Replacements in a minibinder against a TIGR03083 family protein

The surface covered by the binder was a patch of helices and loops on a TIGR03083 family protein from Allokutzneria, mixing nonpolar side chains with exposed backbone and some charged residues. The binder was a 93-residue miniprotein, and a script chose its replacements, making each mutant from the running best. No experimental measurements were used, so all structures and binding outcomes here were computed predictions.

Target sequence: MYDVIYREARHRIIGIARTLDDEQLERPVAACPEWTVRALLAHLAGVAHDAATGRLDGAPGRKWTERHVDERVGRPVADNLAEWEGFGARLDKHLRSENAQLQLVHDITQHEADLRTALGLERLPDTAWRPMLEHIGSVVGGYHEQPWALVVRAGGSEWRIGEGEPAATVEAEPFELWRGFFGRRSPEQMRAWTWDRAPEPEHLHAIPVFPARADALVEN

Starting binder sequence: SEDRRENLEKLLHFRRFIKAFERAEKKNKKDYNFSLIFFFSYWAEEVLSDGDEEGQKILKRFRKYRASGDKDDEELEKIKEAMKKYVERKLKE

In silico complex, binder last:
Amino acid sequence: MYDVIYREARHRIIGIARTLDDEQLERPVAACPEWTVRALLAHLAGVAHDAATGRLDGAPGRKWTERHVDERVGRPVADNLAEWEGFGARLDKHLRSENAQLQLVHDITQHEADLRTALGLERLPDTAWRPMLEHIGSVVGGYHEQPWALVVRAGGSEWRIGEGEPAATVEAEPFELWRGFFGRRSPEQMRAWTWDRAPEPEHLHAIPVFPARADALVEN
Amino acid sequence: SEDRRENLEKLLHFRRFIKAFERAEKKNKKDYNFSLIFFFSYWAEEVLSDGDEEGQKILKRFRKYRASGDKDDEELEKIKEAMKKYVERKLKE
Repeated sequence: MYDVIYREARHRIIGIARTLDDEQLERPVAACPEWTVRALLAHLAGVAHDAATGRLDGAPGRKWTERHVDERVGRPVADNLAEWEGFGARLDKHLRSENAQLQLVHDITQHEADLRTALGLERLPDTAWRPMLEHIGSVVGGYHEQPWALVVRAGGSEWRIGEGEPAATVEAEPFELWRGFFGRRSPEQMRAWTWDRAPEPEHLHAIPVFPARADALVEN
Repeated sequence: SEDRRENLEKLLHFRRFIKAFERAEKKNKKDYNFSLIFFFSYWAEEVLSDGDEEGQKILKRFRKYRASGDKDDEELEKIKEAMKKYVERKLKE
């Protein structure tokens, strides 16, 4: 399942990338504001290369991802896409193994959404992101440092963040929650979800696994 | 300051993921551990790569552990303890 999600996302992104002109390639990616579309594509190729070859010193930190970009933005996009196709097939095999690194699938699906928003394209297929929402939801329940729980609901699924009595319950559209878990929604956007009581700042802080963006990100 | 707020948020996330990783190990949940290693490593890199001399030493030790083909559980426990002490010290500053 996850190997199919990665492979299909790779093919969709490469297909999109081959149609882009220079203006689109230089367009900022709002979800990753330090990157242009060109840089985002360079990062995806760099992840595939480094994961396949074991060049993981500093992974997955910012210095590691900056290296992907620095090494590749000076090359034609076509060269980066060819590199990605070559190493991506090795990752497909890895993702079928019992030691599959599912963060590769989280990375590519979140970045496909980032790319599509930057280009004004419609949302990626539900078959790509709904399983990834279920997966991240299944692991956030172990993330706690507080004596209370946050109950999080989307599309008939429910997860708990933390232990103890529920301090609040929040419901969001499934796509909103999926993007919010990965820091693509601001605190003000998350506060506007359906809460059973007004959330405290610590409740909003508990939702994302990556730094939440300061500004709203509106997506299709 | 805004820098202080950003550093506090990173420290709180790092502490959260240290605790989450410890919980997953006690429950021996294989799939849970694989996902948490990634998020744990992210926050370790975010906090320690810009950290002081002690933080840099802990990060070097952690990177060496990750690169090892022989996963030494005792070494990981020592690294996690050093990380917890580092985070608690920085939260008091």

The first mutant changed F to L at position 34 and E to T at position 45, both in binder helix 2. F34 had rested on target N99, and E45 on target G58 and G61. After these replacements, the binder was predicted to hold the target far more loosely than the starting design did, and they were dropped. No reliable bound arrangement emerged, so the loss could not be traced to either position.

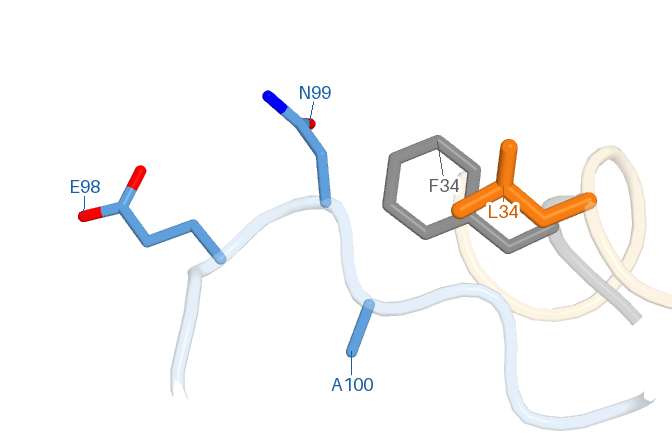
F to L at binder position 34 near target E98, N99 and A100, with the old side chain gray, the new one orange and target residues blue. Only one of the repeated predictions is pictured each time, with dashes for its possible hydrogen bonds; only those that persist from model to model count as bonds in the text.

The next mutant changed I to A at position 37 in helix 2 and E to K at position 81 in helix 4. Neither old residue had touched the target steadily. With this pair included, the binder was expected to outbind the running best, and both were kept. A37 grazed target P60, Q101 and Q103, K81 made no steady contact, and binder F38 left target P60. A smaller side chain at 37 may have eased the fit, although the contacts offered no clear explanation.

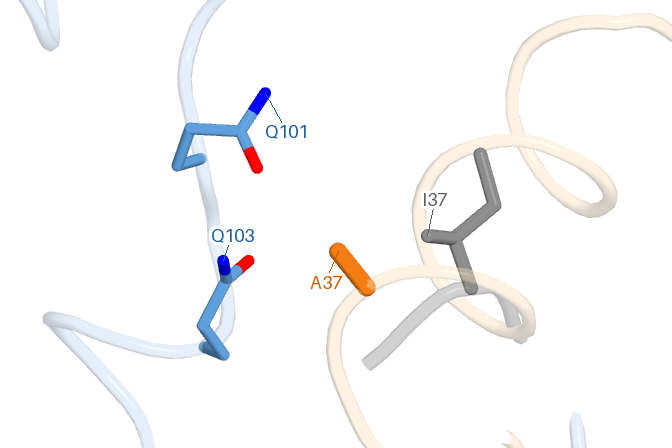
I to A at binder position 37, with target Q101 and Q103.

Helix 2 then received F to I at position 38 and F to T at position 39. F38 had lain against target Q103, F182 and F210, and F39 against target I136, Y143, V209 and F210. When modeled, the pair appeared to impair binding, and it was discarded. I38 retained Q103 and F210, while T39 reached only V209. The smaller side chains probably filled this largely nonpolar surface less completely than the rings had.

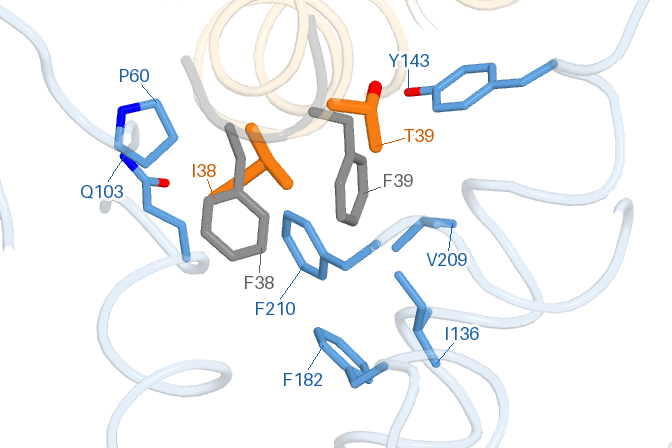
F to I at binder position 38 and F to T at position 39, with target Q103, I136, Y143, F182, V209 and F210.

Another mutant combined K to R at position 10 in helix 1 with A to L at position 37. K10 had sat near the similarly charged target R62, and A37 had brushed target P60, Q101 and Q103. Carrying both, the binder was predicted to attach less firmly, so the running best stood. R10 preserved the charge conflict, and L37 found no steady contact. Isoleucine had also lacked one, hinting that bulk at 37 was unhelpful.

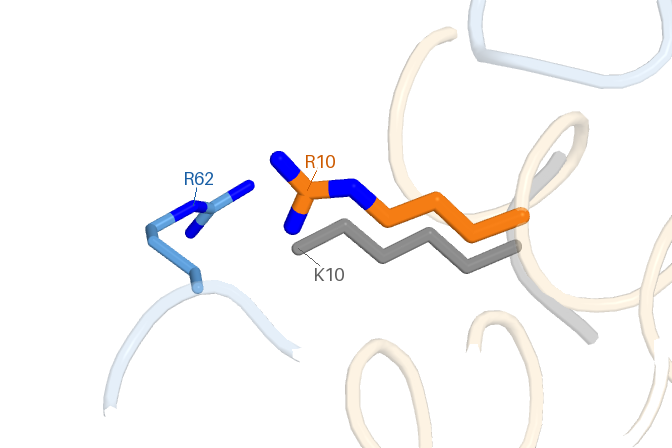
K to R at binder position 10, with target R62.

Next came F to Y at position 21, a loop site without steady target contact, and E to F at position 45, where glutamate had lain against target G58 and G61. What these replacements did was sharply reduce predicted binding, and neither was kept. The binder could not be placed with confidence. This had also followed the earlier change at 45, casting suspicion on the loss of glutamate without isolating it.

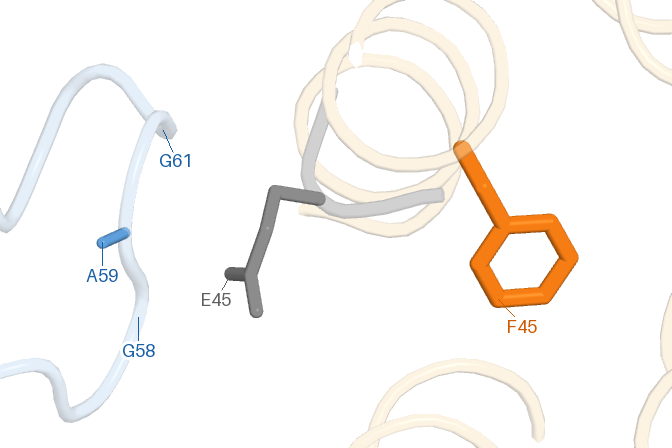
E to F at binder position 45, laid onto the earlier design's pose, with target G58, A59 and G61.

The following mutant changed H to F at position 13 in helix 1 and, in the adjoining loop, R to M at position 23 and K to D at position 29. H13 had touched target H205, R23 had met target G142 and formed a salt bridge with E163, and K29 had lacked a steady partner. After these replacements, the modeled binder held on more tightly, and it became the running best. F13 settled against target V209, F210 and P211, while M23 and D29 made no lasting contact. Covering that nonpolar loop with a phenyl ring plausibly outweighed the lost salt bridge, though the three effects were not separated.

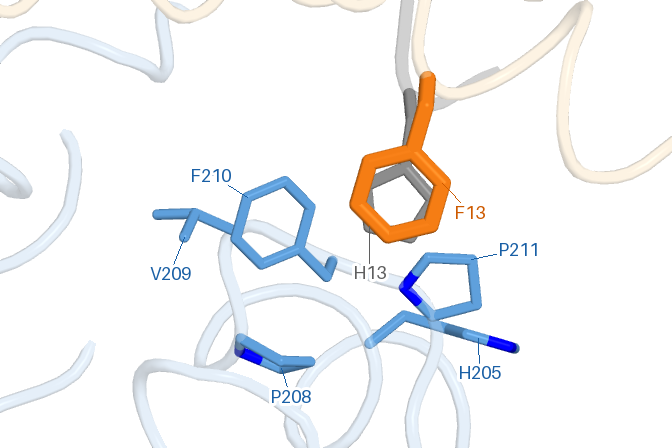
H to F at binder position 13, with target H205 and P208 through P211.

K to G at position 19 in helix 1 was then paired with W to Y at position 43 in helix 2. K19 had leaned on target E145, while W43 had hydrogen-bonded to the backbone of target V209 and touched F210 and P211. With both included, the binder was predicted to outbind the running best, and they were carried forward. Y43 kept the hydrogen bond and the P211 contact, and G19 only skimmed E145. Binder E9 gained a hydrogen bond to target H205 and binder F13 reached target P208, although binder E22 now lay near the like-charged E145. Trimming one or both side chains may have let helix 1 seat better.

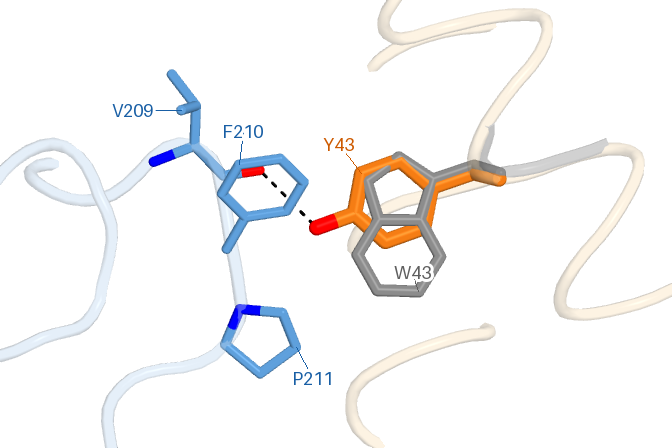
W to Y at binder position 43, with target V209, F210 and P211.

The next replacements were R to K at position 16 in helix 1 and Y to L at position 32 in helix 2. R16 had touched target H144 and hydrogen-bonded to H205 and to the backbones of H205 and P208. Y32 had covered target V139, G142 and Y143, bonding to the G142 backbone. In the model, the pair appeared to leave binding essentially unaffected, and it was not adopted. Both new residues kept the packing without the hydrogen bonds. Those bonds may have been dispensable, or a new salt bridge from binder K27 to target E163 may have compensated.

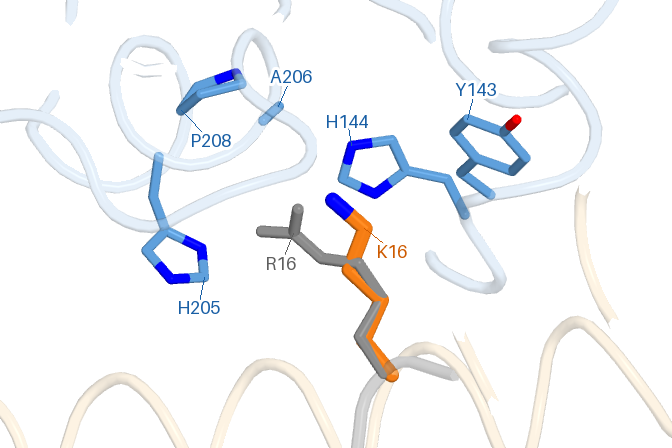
R to K at binder position 16, with target H144, H205 and P208.

F to Y at position 17 in helix 1 was tried with F to M at position 39. Both rings had touched target Y143, and F39 had also met I136, V209 and F210. Carrying these replacements, the binder was expected to attach much less firmly, and they were dropped. Y17 stayed on Y143 and added a hydrogen bond to the V209 backbone, while M39 lost I136. A flexible chain at 39 or a partly buried hydroxyl at 17 could have cost more than the new bond returned.

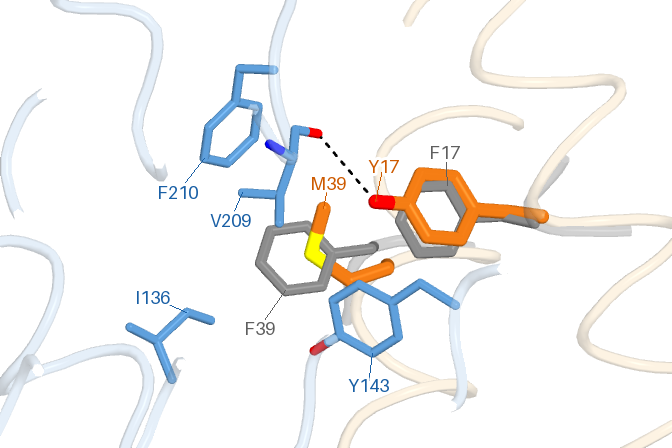
F to M at binder position 39 and F to Y at position 17, with target I136, Y143, V209 and F210.

A further mutant changed F to L at position 13 and S to T at position 41 in helix 2. F13 had spanned target H205 and P208 through P211, whereas S41 had just grazed target A59 and P60. The computed effect was to reduce binding, so the running best stayed. T41 rested on P60, but L13 reached only F210 and P211. The narrower coverage by leucine was a likely cause.

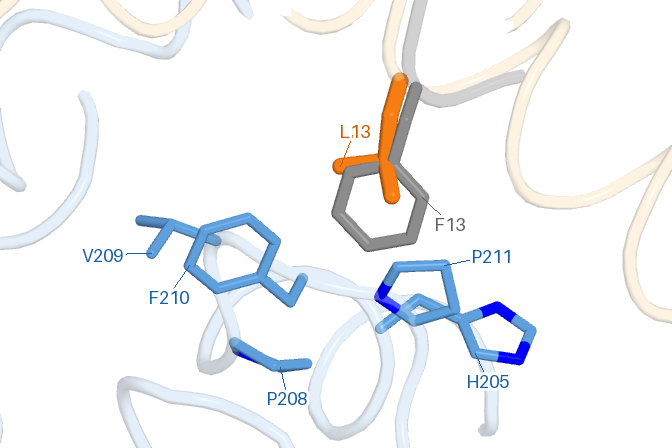
F to L at binder position 13, with target H205 and P208 through P211.

Three replacements followed: R to Y at position 16, F to I at position 17, and R to Q at position 63 in helix 3. R16 had engaged target H144, H205 and P208, F17 had lain on target Y143, and R63 had brushed target D57 and G58. After the changes, the binder was predicted to hold on more loosely, and the mutant was set aside. Y16 only skimmed target Y143 through E145, as I17 did Y143 and Q63 did G58. Binder F13 also lost target P208, V209 and F210, suggesting that helix 1 had shifted.

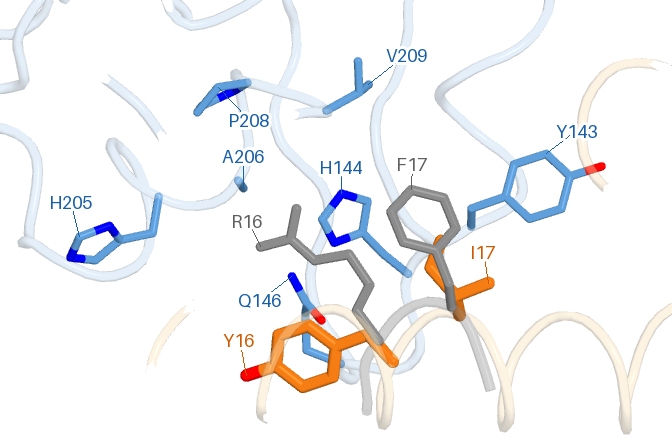
R to Y at binder position 16 and F to I at position 17, with target Y143, H144, H205 and P208.

Y to T at position 32 was next combined with E to L at position 45. Y32 had sat on target V139, G142 and Y143, and E45 on target G58 and G61. With these included, the binder was expected to underperform the running best by a wide margin, and neither was retained. No dependable pose was found. Threonine, phenylalanine and leucine at 45 had now all accompanied this result, suggesting that glutamate suited the glycine-containing loop just before target R62 and K63, though each had come with another replacement.

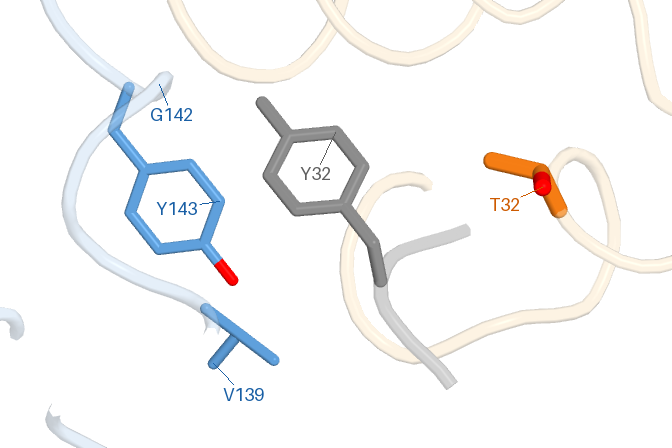
Y to T at binder position 32, laid onto the earlier design's pose, with target V139, G142 and Y143.

Another mutant changed L to M at position 12 in helix 1 and R to L at position 63. L12 had lightly touched target H205, as R63 had target D57 and G58. When modeled, the pair appeared to impair binding severely, and it was discarded. M12 lay against H205, L63 had no steady partner, and binder R16 lost a hydrogen bond to H205. These modest shifts did not explain so large a loss.

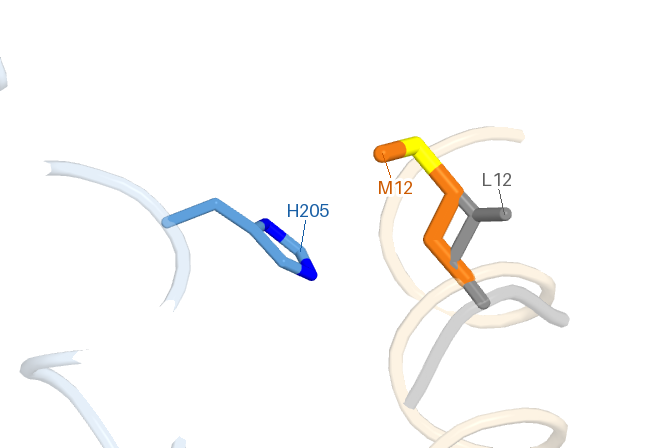
L to M at binder position 12, with target H205.

Then came E to T at position 9 in helix 1, N to G at position 28 in the loop, and S to A at position 41. E9 had hydrogen-bonded to target H205 and touched P211, N28 had lacked steady contact, and S41 had grazed target A59 and P60. Carrying all three, the binder was predicted to attach about as firmly, and the running best was unchanged. T9 kept only P211, G28 remained without a partner, and A41 behaved like serine. The hydrogen bond from position 9 seemed dispensable, or was offset by gains elsewhere.

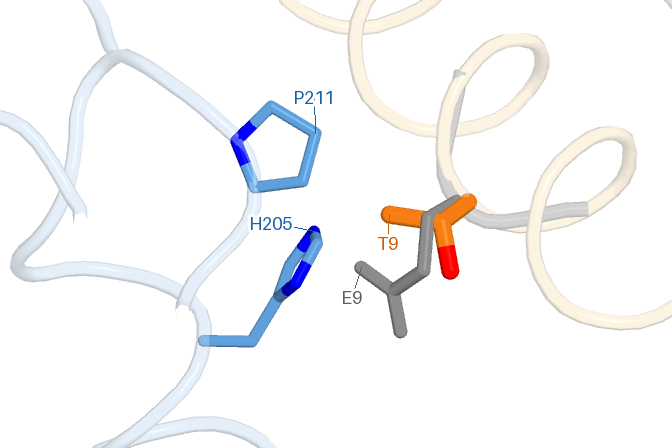
E to T at binder position 9, with target H205 and P211.

The next mutant changed E to Q at position 22 in the loop and K to A at position 57 in helix 3. E22 had sat near target E145, and K57 had made no steady contact. What the pair did was boost predicted binding, and it was carried forward. Q22 lightly touched E145 and A57 had no partner, while binder F21, D31 and F34 gained contact with target Y143, V139 and L102, respectively. Relief of repulsion between the glutamates was a plausible reason, although position 22 was not tested alone.

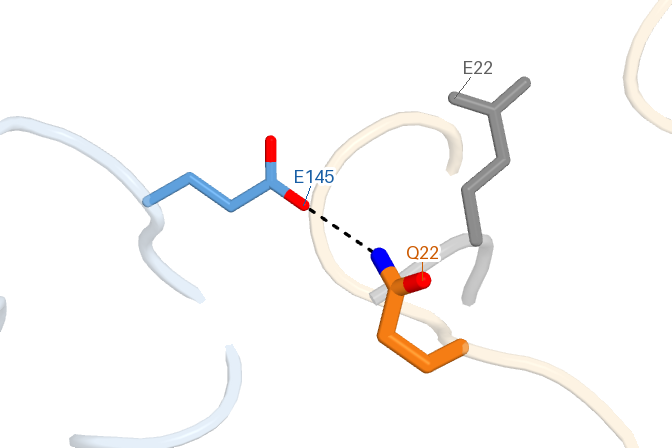
E to Q at binder position 22, with target E145.

Y to L at position 32 was then paired with S to A at position 49 in helix 2. In this running best, Y32 had no steady contact, while S49 touched target K63 and made a backbone hydrogen bond to it. After the replacements, the modeled binder held on about as tightly, and they were not adopted. L32 covered target V139, G142 and Y143, and A49 touched K63 without the bond. The contacts just gained by binder F21, D31 and F34 disappeared, so gains and losses may have cancelled.

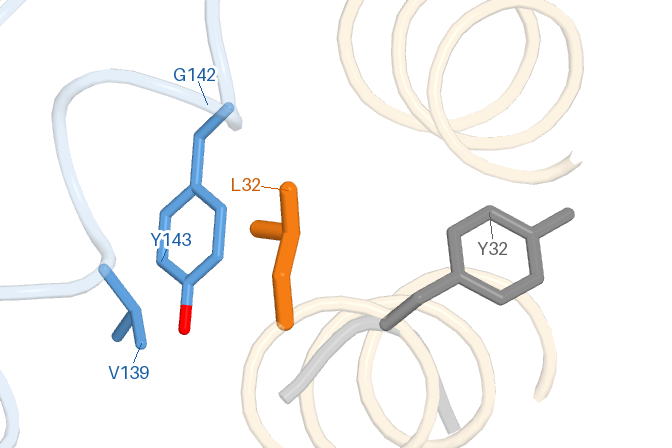
Y to L at binder position 32, with target V139, G142 and Y143.

The best design overall was the mutant that introduced Q22 and A57, which also carried F13, G19, M23, D29, A37, Y43 and K81. It was predicted to bind far better than the start, with a confidently modeled interface.

Final binder sequence: SEDRRENLEKLLFFRRFIGAFQMAEKKNDKDYNFSLAFFFSYYAEEVLSDGDEEGQAILKRFRKYRASGDKDDEELEKIKKAMKKYVERKLKE

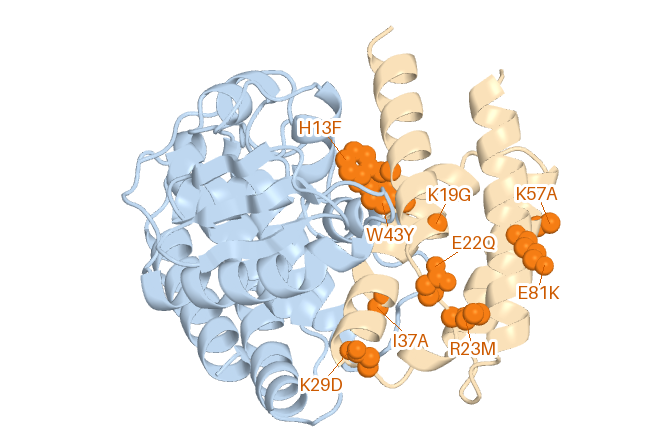
The final complex, with the target pale blue, the binder pale orange and side chains that differ from the start as orange spheres.

The predictions favored an aromatic binder face over the target's nonpolar patch: F13 along target P208 through P211, F17 and F39 on Y143, F38 and Y42 on P60 and F210, and Y43 bonded to the V209 backbone. Around it, the favored design kept binder E45 against target G58, binder E46 and D50 in salt bridges with target R62 and K63, and a long, positive side chain at 16. The predictions also leaned toward a small residue at 37 and a neutral one at 22, while tolerating threonine at 9 and leucine at 32. They disfavored mutants that gave up phenylalanine at 13, 17, 38 or 39, those that replaced R63, and especially those that replaced E45. Because replacements always came in groups, each of these preferences remained an inference.